Biochemist: This site mixes greasy side chains with glutamates and a histidine on a mostly helical surface. How does a binder cover the hydrocarbon while satisfying the polar groups beside it?

The target is a Microbacterium protein of the polyketide cyclase / dehydrase and lipid transport family: MSEPSADPPVGIPVDSGAGGDDGVAIRVARSGGIAGMTRRWSVQPSGGEAAHWIVLVEQCPWDEKVPRDTGADRYSWRIEVRIRRERHEQVIPEEHLLGPWRALVDAVQEADAGTTRI

The starting binder is a nanobody: QVQLQESGGGLVQAGGSLRLSCAASGNTGSVNVMGWYRQAPGKEREFVAAISVSGYTKYADSVKGRFTISRDNAKNTVYLQMNSLKPEDTAVYYCASGPMSYWGQGTQVTVSS

Folding the sequences together gives this model.
Amino acid sequence: MSEPSADPPVGIPVDSGAGGDDGVAIRVARSGGIAGMTRRWSVQPSGGEAAHWIVLVEQCPWDEKVPRDTGADRYSWRIEVRIRRERHEQVIPEEHLLGPWRALVDAVQEADAGTTRI
Amino acid sequence: QVQLQESGGGLVQAGGSLRLSCAASGNTGSVNVMGWYRQAPGKEREFVAAISVSGYTKYADSVKGRFTISRDNAKNTVYLQMNSLKPEDTAVYYCASGPMSYWGQGTQVTVSS
Repeated sequence: MSEPSADPPVGIPVDSGAGGDDGVAIRVARSGGIAGMTRRWSVQPSGGEAAHWIVLVEQCPWDEKVPRDTGADRYSWRIEVRIRRERHEQVIPEEHLLGPWRALVDAVQEADAGTTRI
Repeated sequence: QVQLQESGGGLVQAGGSLRLSCAASGNTGSVNVMGWYRQAPGKEREFVAAISVSGYTKYADSVKGRFTISRDNAKNTVYLQMNSLKPEDTAVYYCASGPMSYWGQGTQVTVSS
């Protein structure tokens, strides 16, 4: 049993169907740490909100190699992005979650909290 | 709490230029992406341009080559230099800060032919 959580990847049915895929979907998962648990956040902005998210995603260096540093107590971050038909995925060790990666993750976490309070 | 204040709108003839400013105030430590959207009468609000704290920029296709977005991080202010203005650029321009939480009140840009 490697996954500690059964949380659904999307708590709200925000999949507006396959028609024209006009949105952005970003999922962030943090795994590991002392408890070995996985925490997930997501955002599916639509309409005019998507452009700011696209900037956050596009400023990230998706093609750069990320050093693999593993510690027993460290978190690892998985970031998955879908923009229309394009998909990006990267796994970032906690110590490398910096700059544009930190900005993207922070934004997703903040937006996910705000969605639950609407 | 972040407040956004736009300025610089006005009436200008086609082919002219305007420079919009948007100053952010309040708890700006979490502000990263700032940008501009516009809404013409009877139309949906559309993206114009955005810039991140690190200087990454994105433009709508309709304004590329004519508009330039820039920012002064020390002042928490972004600017939109609009050149070669066309009547179809007429709209209320809104400043917005990401992640999508804050919007200004808007500034009118009117381009006469």

Structural biologist: Every structure and binding change here is a computed prediction, unconfirmed by measurement. Numbering is sequential along each chain, with no antibody scheme. Each round modifies the baseline, the best binder so far, and only improvements carry forward.

Biochemist: Does the nanobody bind better with S52T and M100S?

Structural biologist: Yes, it is predicted to, and both enter the baseline. In CDR2, Thr52 keeps serine's hydrogen bond to target Gln59 and adds packing against it. In CDR3, Met100 grazes target Glu49, whereas Ser100 grazes target Glu110. Binder Gly98 also gains a backbone hydrogen bond to target His52. Either substitution could be responsible.

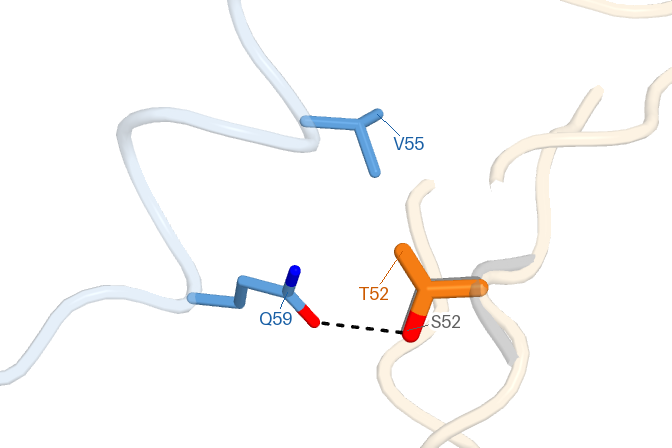
S52T near target Val55 and Gln59, the old binder overlaid on the new pose, with the old side chain gray, the new orange and target residues blue. Dashes in these pictures mark polar contacts in a single prediction; the text counts only contacts that most of the models share.

Biochemist: Are T52H and Y56N tolerated without loss of affinity?

Structural biologist: No, predicted affinity falls sharply, and no reliable pose emerges. In the baseline, Thr52 bonds to target Gln59, while CDR2's Tyr56 lies against target Val55, Glu58 and Gln59 and hydrogen-bonds to that glutamate. Asparagine probably cannot span this patch, and histidine may crowd it.

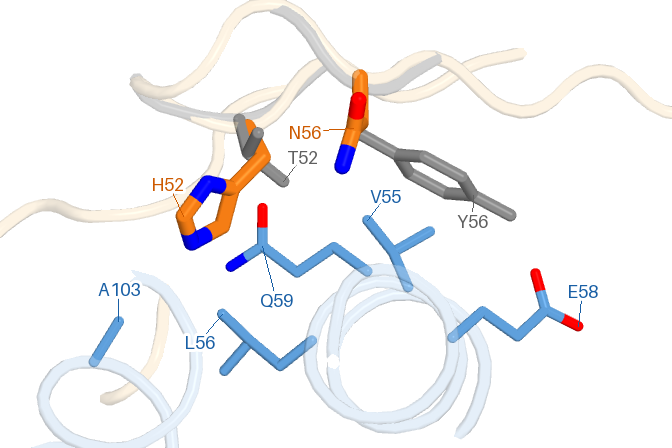
Y56N and T52H on the earlier pose, near target Val55, Glu58 and Gln59.

Biochemist: Does Y56S alone make the binder stick better?

Structural biologist: No, modelled binding is far worse, with no trustworthy pose. This isolates the tyrosine. Serine retains a hydroxyl, but presumably lacks both the reach to target Glu58 and the surface to cover target Val55.

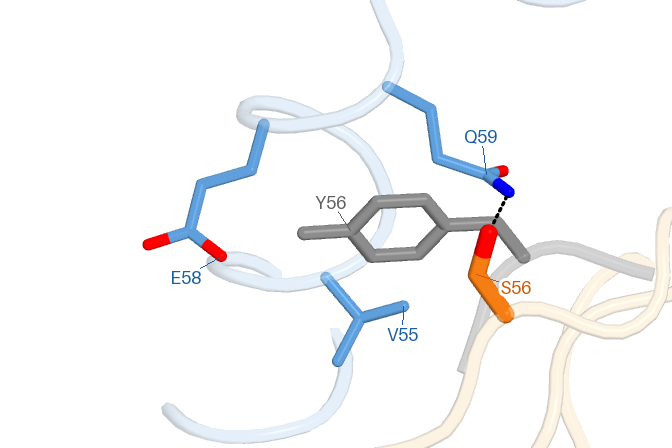
Y56S beside target Val55, Glu58 and Gln59.

Biochemist: How does S101E affect the bound state?

Structural biologist: It is strongly destabilised in the prediction. CDR3's Ser101 touches and hydrogen-bonds to target Glu49. Glutamate instead brings a negative charge close to that carboxylate, and the pose shifts, plausibly through repulsion.

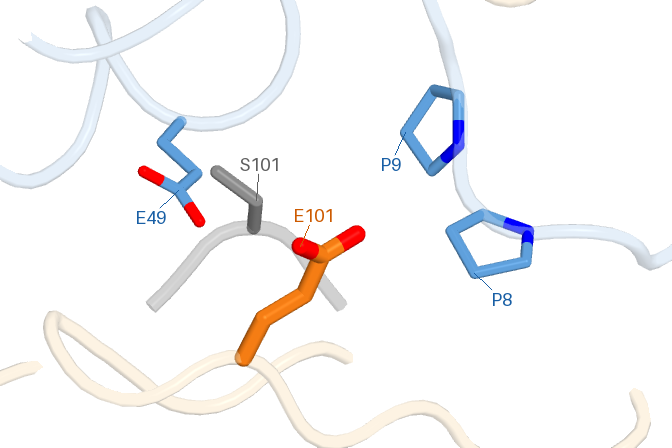
S101E with target Pro8, Pro9 and Glu49.

Biochemist: Is binding better with Y56A and S97N?

Structural biologist: No, it is predicted to be far worse, and the binder cannot be placed reliably. CDR3's Ser97 only brushes target His52, whereas alanine removes the ring covering target Val55. That loss could suffice, leaving asparagine's effect unknown.

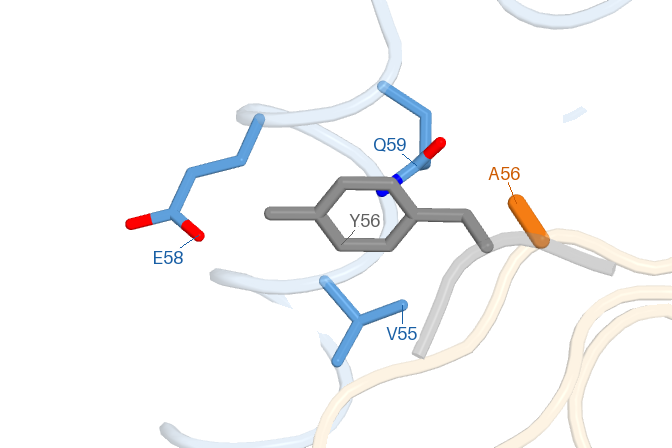
Y56A near target Val55, Glu58 and Gln59.

Biochemist: Can the binder take G98N and P99R without losing affinity?

Structural biologist: No, the computed loss is large, with no dependable pose. Baseline Gly98 bonds through its backbone to target His52, and Pro99 rests against target Trp53, Leu56 and Ala107. A flexible, charged arginine seems ill suited to that nonpolar patch, though asparagine may contribute too.

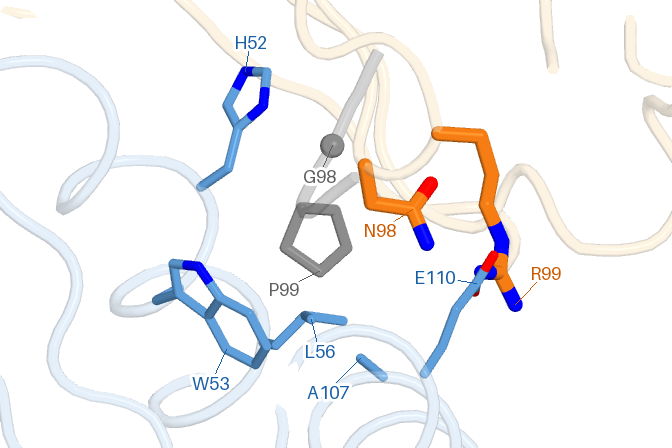
P99R and G98N on the earlier pose, near target His52, Trp53, Leu56 and Ala107.

Biochemist: Does V33T tighten binding?

Structural biologist: No, predicted binding is much weaker, and the pose becomes uncertain. CDR1's Val33 nestles against target His52, Val55 and Leu56. Threonine has nearly the same shape but swaps a methyl for a hydroxyl, so the likely cost is burying a polar group without a partner.

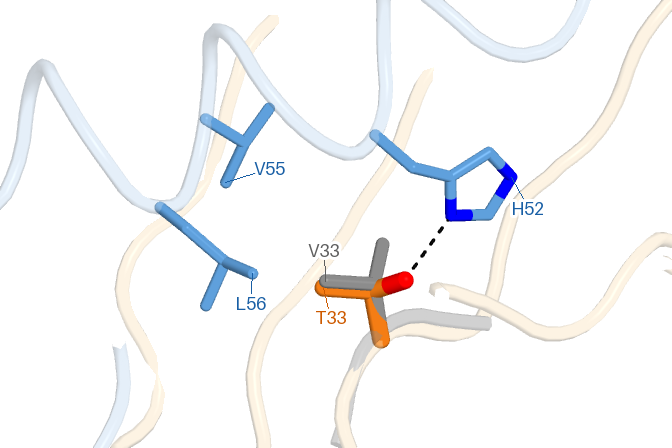
V33T among target His52, Val55 and Leu56.

Biochemist: What do G35L and Y56Q do to the bound state?

Structural biologist: They greatly destabilise the modelled complex, leaving no convincing pose. CDR1's Gly35 lightly touches target His52, where leucine may not fit. Glutamine can hydrogen-bond but lacks tyrosine's flat face for target Val55. Their effects cannot be separated.

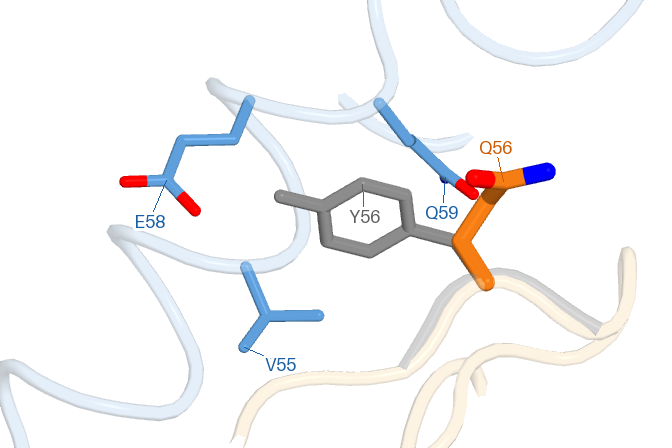
Y56Q on the earlier pose, beside target Val55, Glu58 and Gln59.

Biochemist: Does the nanobody bind better with T52S and K58R?

Structural biologist: No, it is predicted to bind worse. Ser52 keeps the hydrogen bond to target Gln59 but loses threonine's packing. Like lysine, CDR2's Arg58 contacts target Val55 and forms a salt bridge with target Glu58. It also reaches target Ile54, but approaches target Arg84, which may repel it in this pose. Hydrogen bonds to target His52 rearrange too, appearing at binder Tyr37 and Ala96 and disappearing at Gly98, so the cause is uncertain.

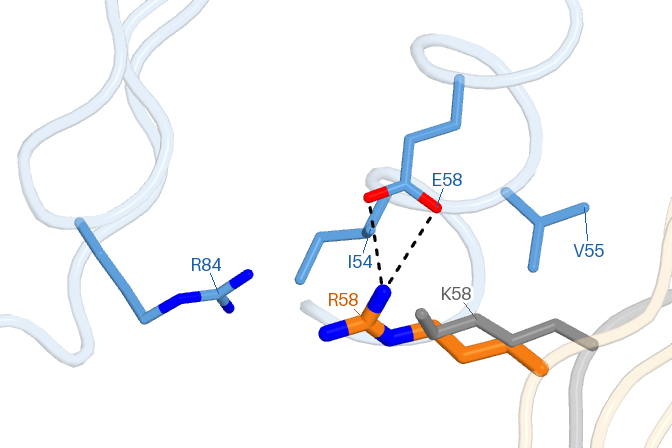
K58R with target Ile54, Val55, Glu58 and Arg84.

Biochemist: Is G98V tolerated?

Structural biologist: Yes, predicted affinity even improves, and Val98 joins the baseline. Glycine's backbone bond to target His52 gives way to packing against target His52 and Trp53. That histidine also gains hydrogen bonds from binder Gly35 and Tyr37 and contact with binder Phe47, although Pro99 loses touch with target Leu56. Valine seems to fill space beside the two rings and help seat the histidine.

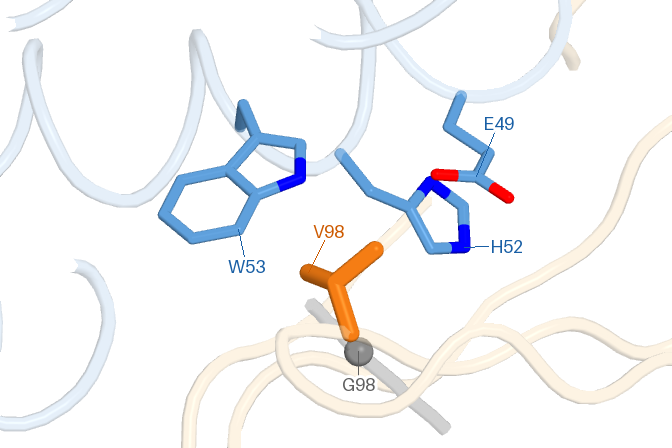
G98V beside target Glu49, His52 and Trp53.

Biochemist: Do A96N and P99V make it stick better?

Structural biologist: No, computed binding is far worse. CDR3's Asn96 keeps alanine's backbone bond to target His52, but binder Tyr37 loses its bond there. Pro99 fits against target Trp53, Ala107 and Glu110, while valine makes no lasting contact. Proline's ring may hold the loop in shape, though this pair does not isolate it.

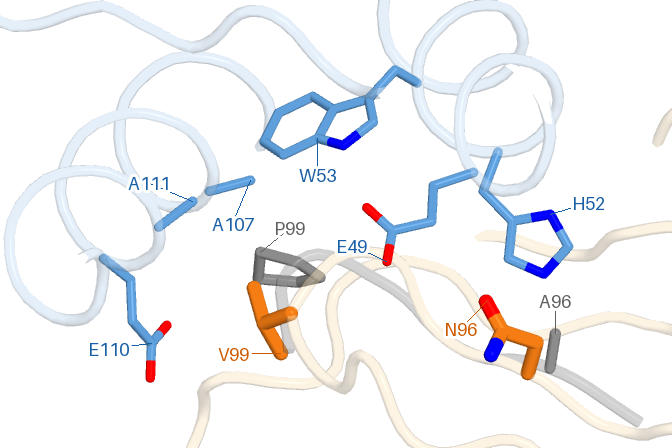
P99V and A96N near target His52, Trp53, Ala107 and Glu110.

Biochemist: How would you characterise the bound state with G35A and K58N?

Structural biologist: It is predicted to be severely destabilised, with no reliable pose. Baseline Gly35 bonds through its backbone to target His52, where even a methyl might intrude. Asparagine, short and neutral, cannot reproduce Lys58's salt bridge to target Glu58. Either could matter.

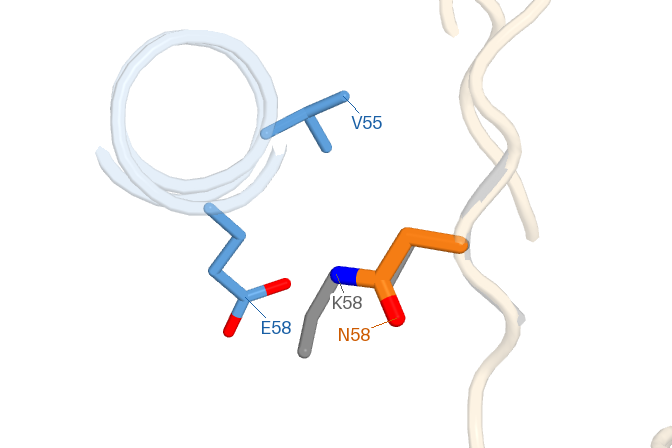
K58N on the earlier pose, with target Val55 and Glu58.

Biochemist: Is binding better with Y56L and S97Y?

Structural biologist: No, it is far worse in the prediction, and the placement is unclear. Leucine offers hydrocarbon but cannot make tyrosine's hydrogen bond to target Glu58. Replacing Ser97, which only skims target His52, with a bulky ring may also disturb CDR3.

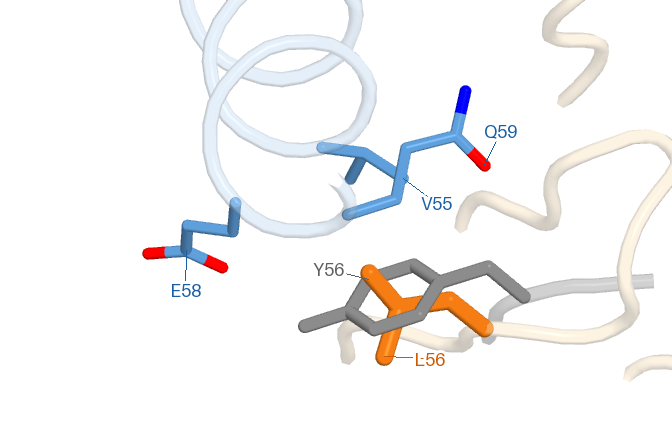
Y56L beside target Val55, Glu58 and Gln59.

Biochemist: Is affinity preserved with Y56H and V98K?

Structural biologist: No, expected affinity drops steeply, and no credible pose remains. Histidine is aromatic but probably too short to replace tyrosine across target Val55, Glu58 and Gln59. Lysine meanwhile puts a charge where Val98 meets target His52 and Trp53.

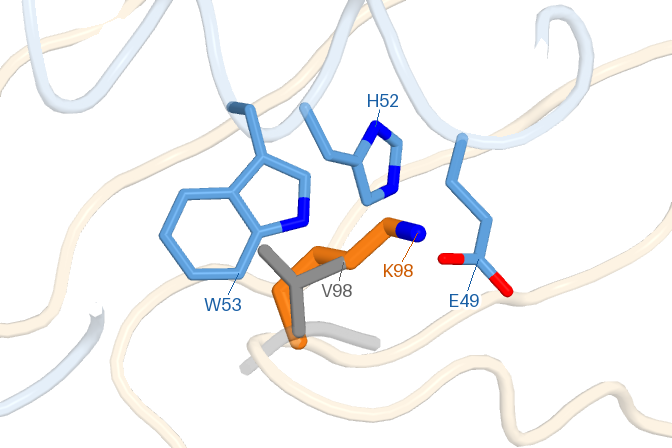
V98K on the earlier pose, near target Glu49, His52 and Trp53.

Biochemist: Do K58R and V98I strengthen binding?

Structural biologist: Yes, predicted binding improves, and both are kept. Arg58 preserves lysine's packing and its salt bridge to target Glu58, this time without a close approach to target Arg84. Ile98 retains valine's contacts with target His52 and Trp53 and extends to target Leu56. That extra reach is a plausible explanation, but arginine may contribute.

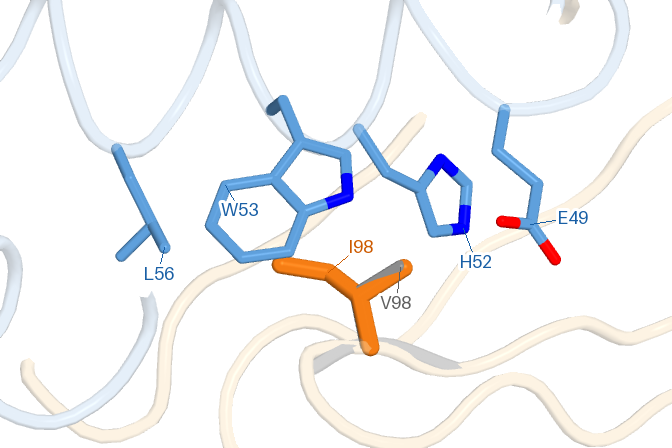
V98I with the old binder overlaid on the new pose, near target His52, Trp53 and Leu56.

Biochemist: What is the impact of S97L and Y102H on the bound state?

Structural biologist: The modelled complex is destabilised. Leu97, like serine, scarcely meets target His52, and His102 grazes target Glu49 where tyrosine has no steady contact. Binder Ser100 loses a hydrogen bond to target Glu110, yet binder Val31, Ala96 and Ile98 gain packing. The contacts do not clearly explain the decline.

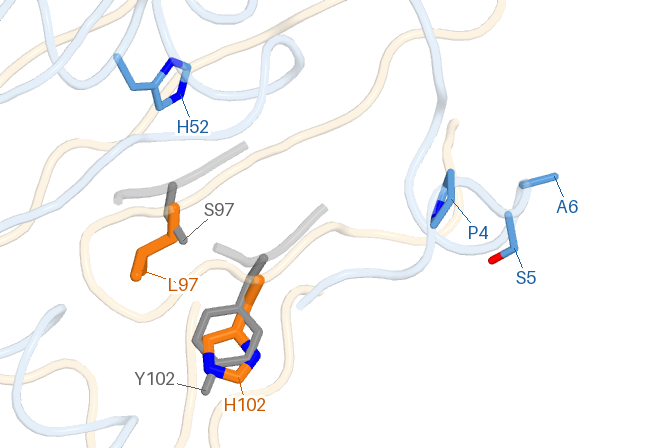
Y102H and S97L with target Pro4, Ser5, Ala6 and His52.

Biochemist: Does it bind better with T52S and A96H?

Structural biologist: Yes, it is predicted to, and this becomes the baseline. His96 keeps alanine's backbone bond to target His52 and adds packing against target Glu49 and His52. Ser52 gives up threonine's packing on target Val55 and Gln59 but still bonds to the glutamine. Binder Val33 picks up target Val55, Arg58 shifts its packing from target Glu58 to Ile54, and Tyr37 loses its bond to target His52. The new ring may outweigh the losses, though neither substitution appears alone.

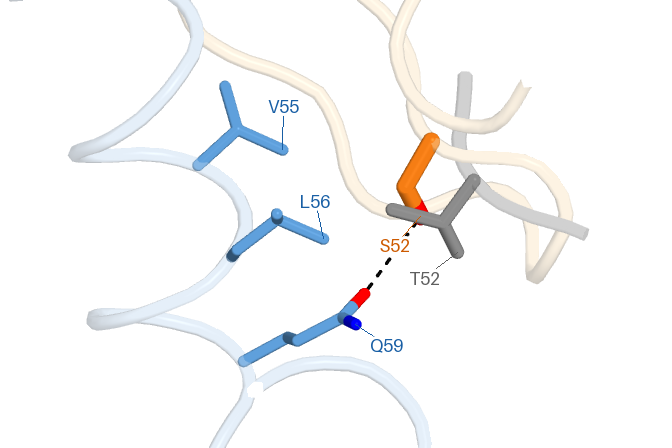
T52S beside target Val55, Leu56 and Gln59.

Biochemist: Are G35N and S52G tolerated?

Structural biologist: No, predicted affinity falls greatly. Asn35 presses against target His52 in place of glycine's backbone bond, and Gly52 has no hydroxyl for target Gln59. The pose shifts: despite new contacts elsewhere, binder Val33 and Tyr37 lose packing against target His52, and Ser30 loses its bond to target Glu110. Crowding at the histidine may contribute.

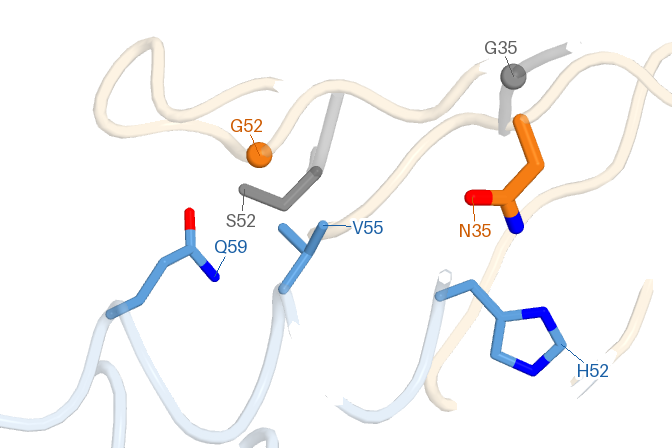
S52G and G35N with target His52, Val55 and Gln59.

Biochemist: Do V33I and I98L make the binder stick better?

Structural biologist: No, computed binding is far worse. Ile33 touches the same residues as valine, but Leu98 keeps only target His52 and Trp53, losing Leu56. Binder Gly35 and His96 lose their backbone bonds to target His52, although His96 gains another hydrogen bond there, and binder Trp103 leaves target Glu49. Shape seems to matter here, beyond greasiness.

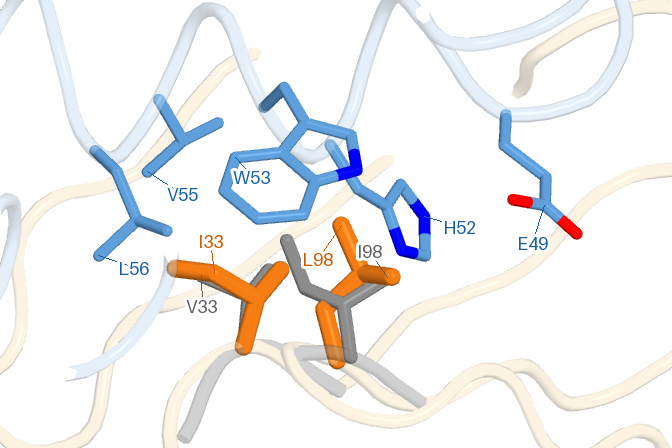
V33I and I98L near target His52, Trp53, Val55 and Leu56.

Biochemist: Which design comes out best overall?

Structural biologist: The one carrying K58R, A96H, V98I and M100S, with position 52 back to serine. Its predicted binding is far better than the starting design's, and its interface is modelled with confidence.

Its sequence is: QVQLQESGGGLVQAGGSLRLSCAASGNTGSVNVMGWYRQAPGKEREFVAAISVSGYTRYADSVKGRFTISRDNAKNTVYLQMNSLKPEDTAVYYCHSIPSSYWGQGTQVTVSS

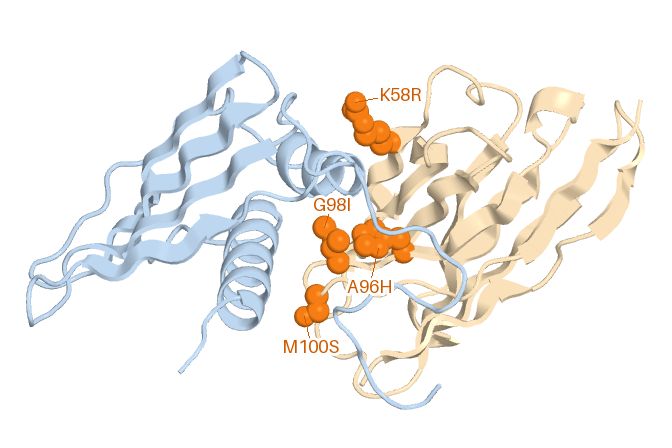
The final complex, with the target pale blue, the binder pale orange and side chains that differ from the start as orange spheres.

Biochemist: So what does this target want from a binder?

Structural biologist: The predictions favor a closely fitted, largely nonpolar surface around target His52, Trp53, Val55 and Leu56. The binder supplies it with valine at 33, a beta-branched residue at 98 and proline at 99. Its Gly35, His96 and framework Tyr37 and Phe47 help enclose the target histidine.

Around that core, they favor matched polar partners: tyrosine at binder position 56 and a positive side chain at 58 for target Glu58, serine or threonine at 52 for target Gln59, and serines at 100 and 101 for target Glu110 and Glu49 respectively.

Single substitutions argue against a hydroxyl at binder position 33, a small residue at 56 and a negative charge at 101. Paired substitutions suggest, less directly, avoiding a side chain at 35, the loss of Pro99, and even conservative reshaping of 33 and 98 together.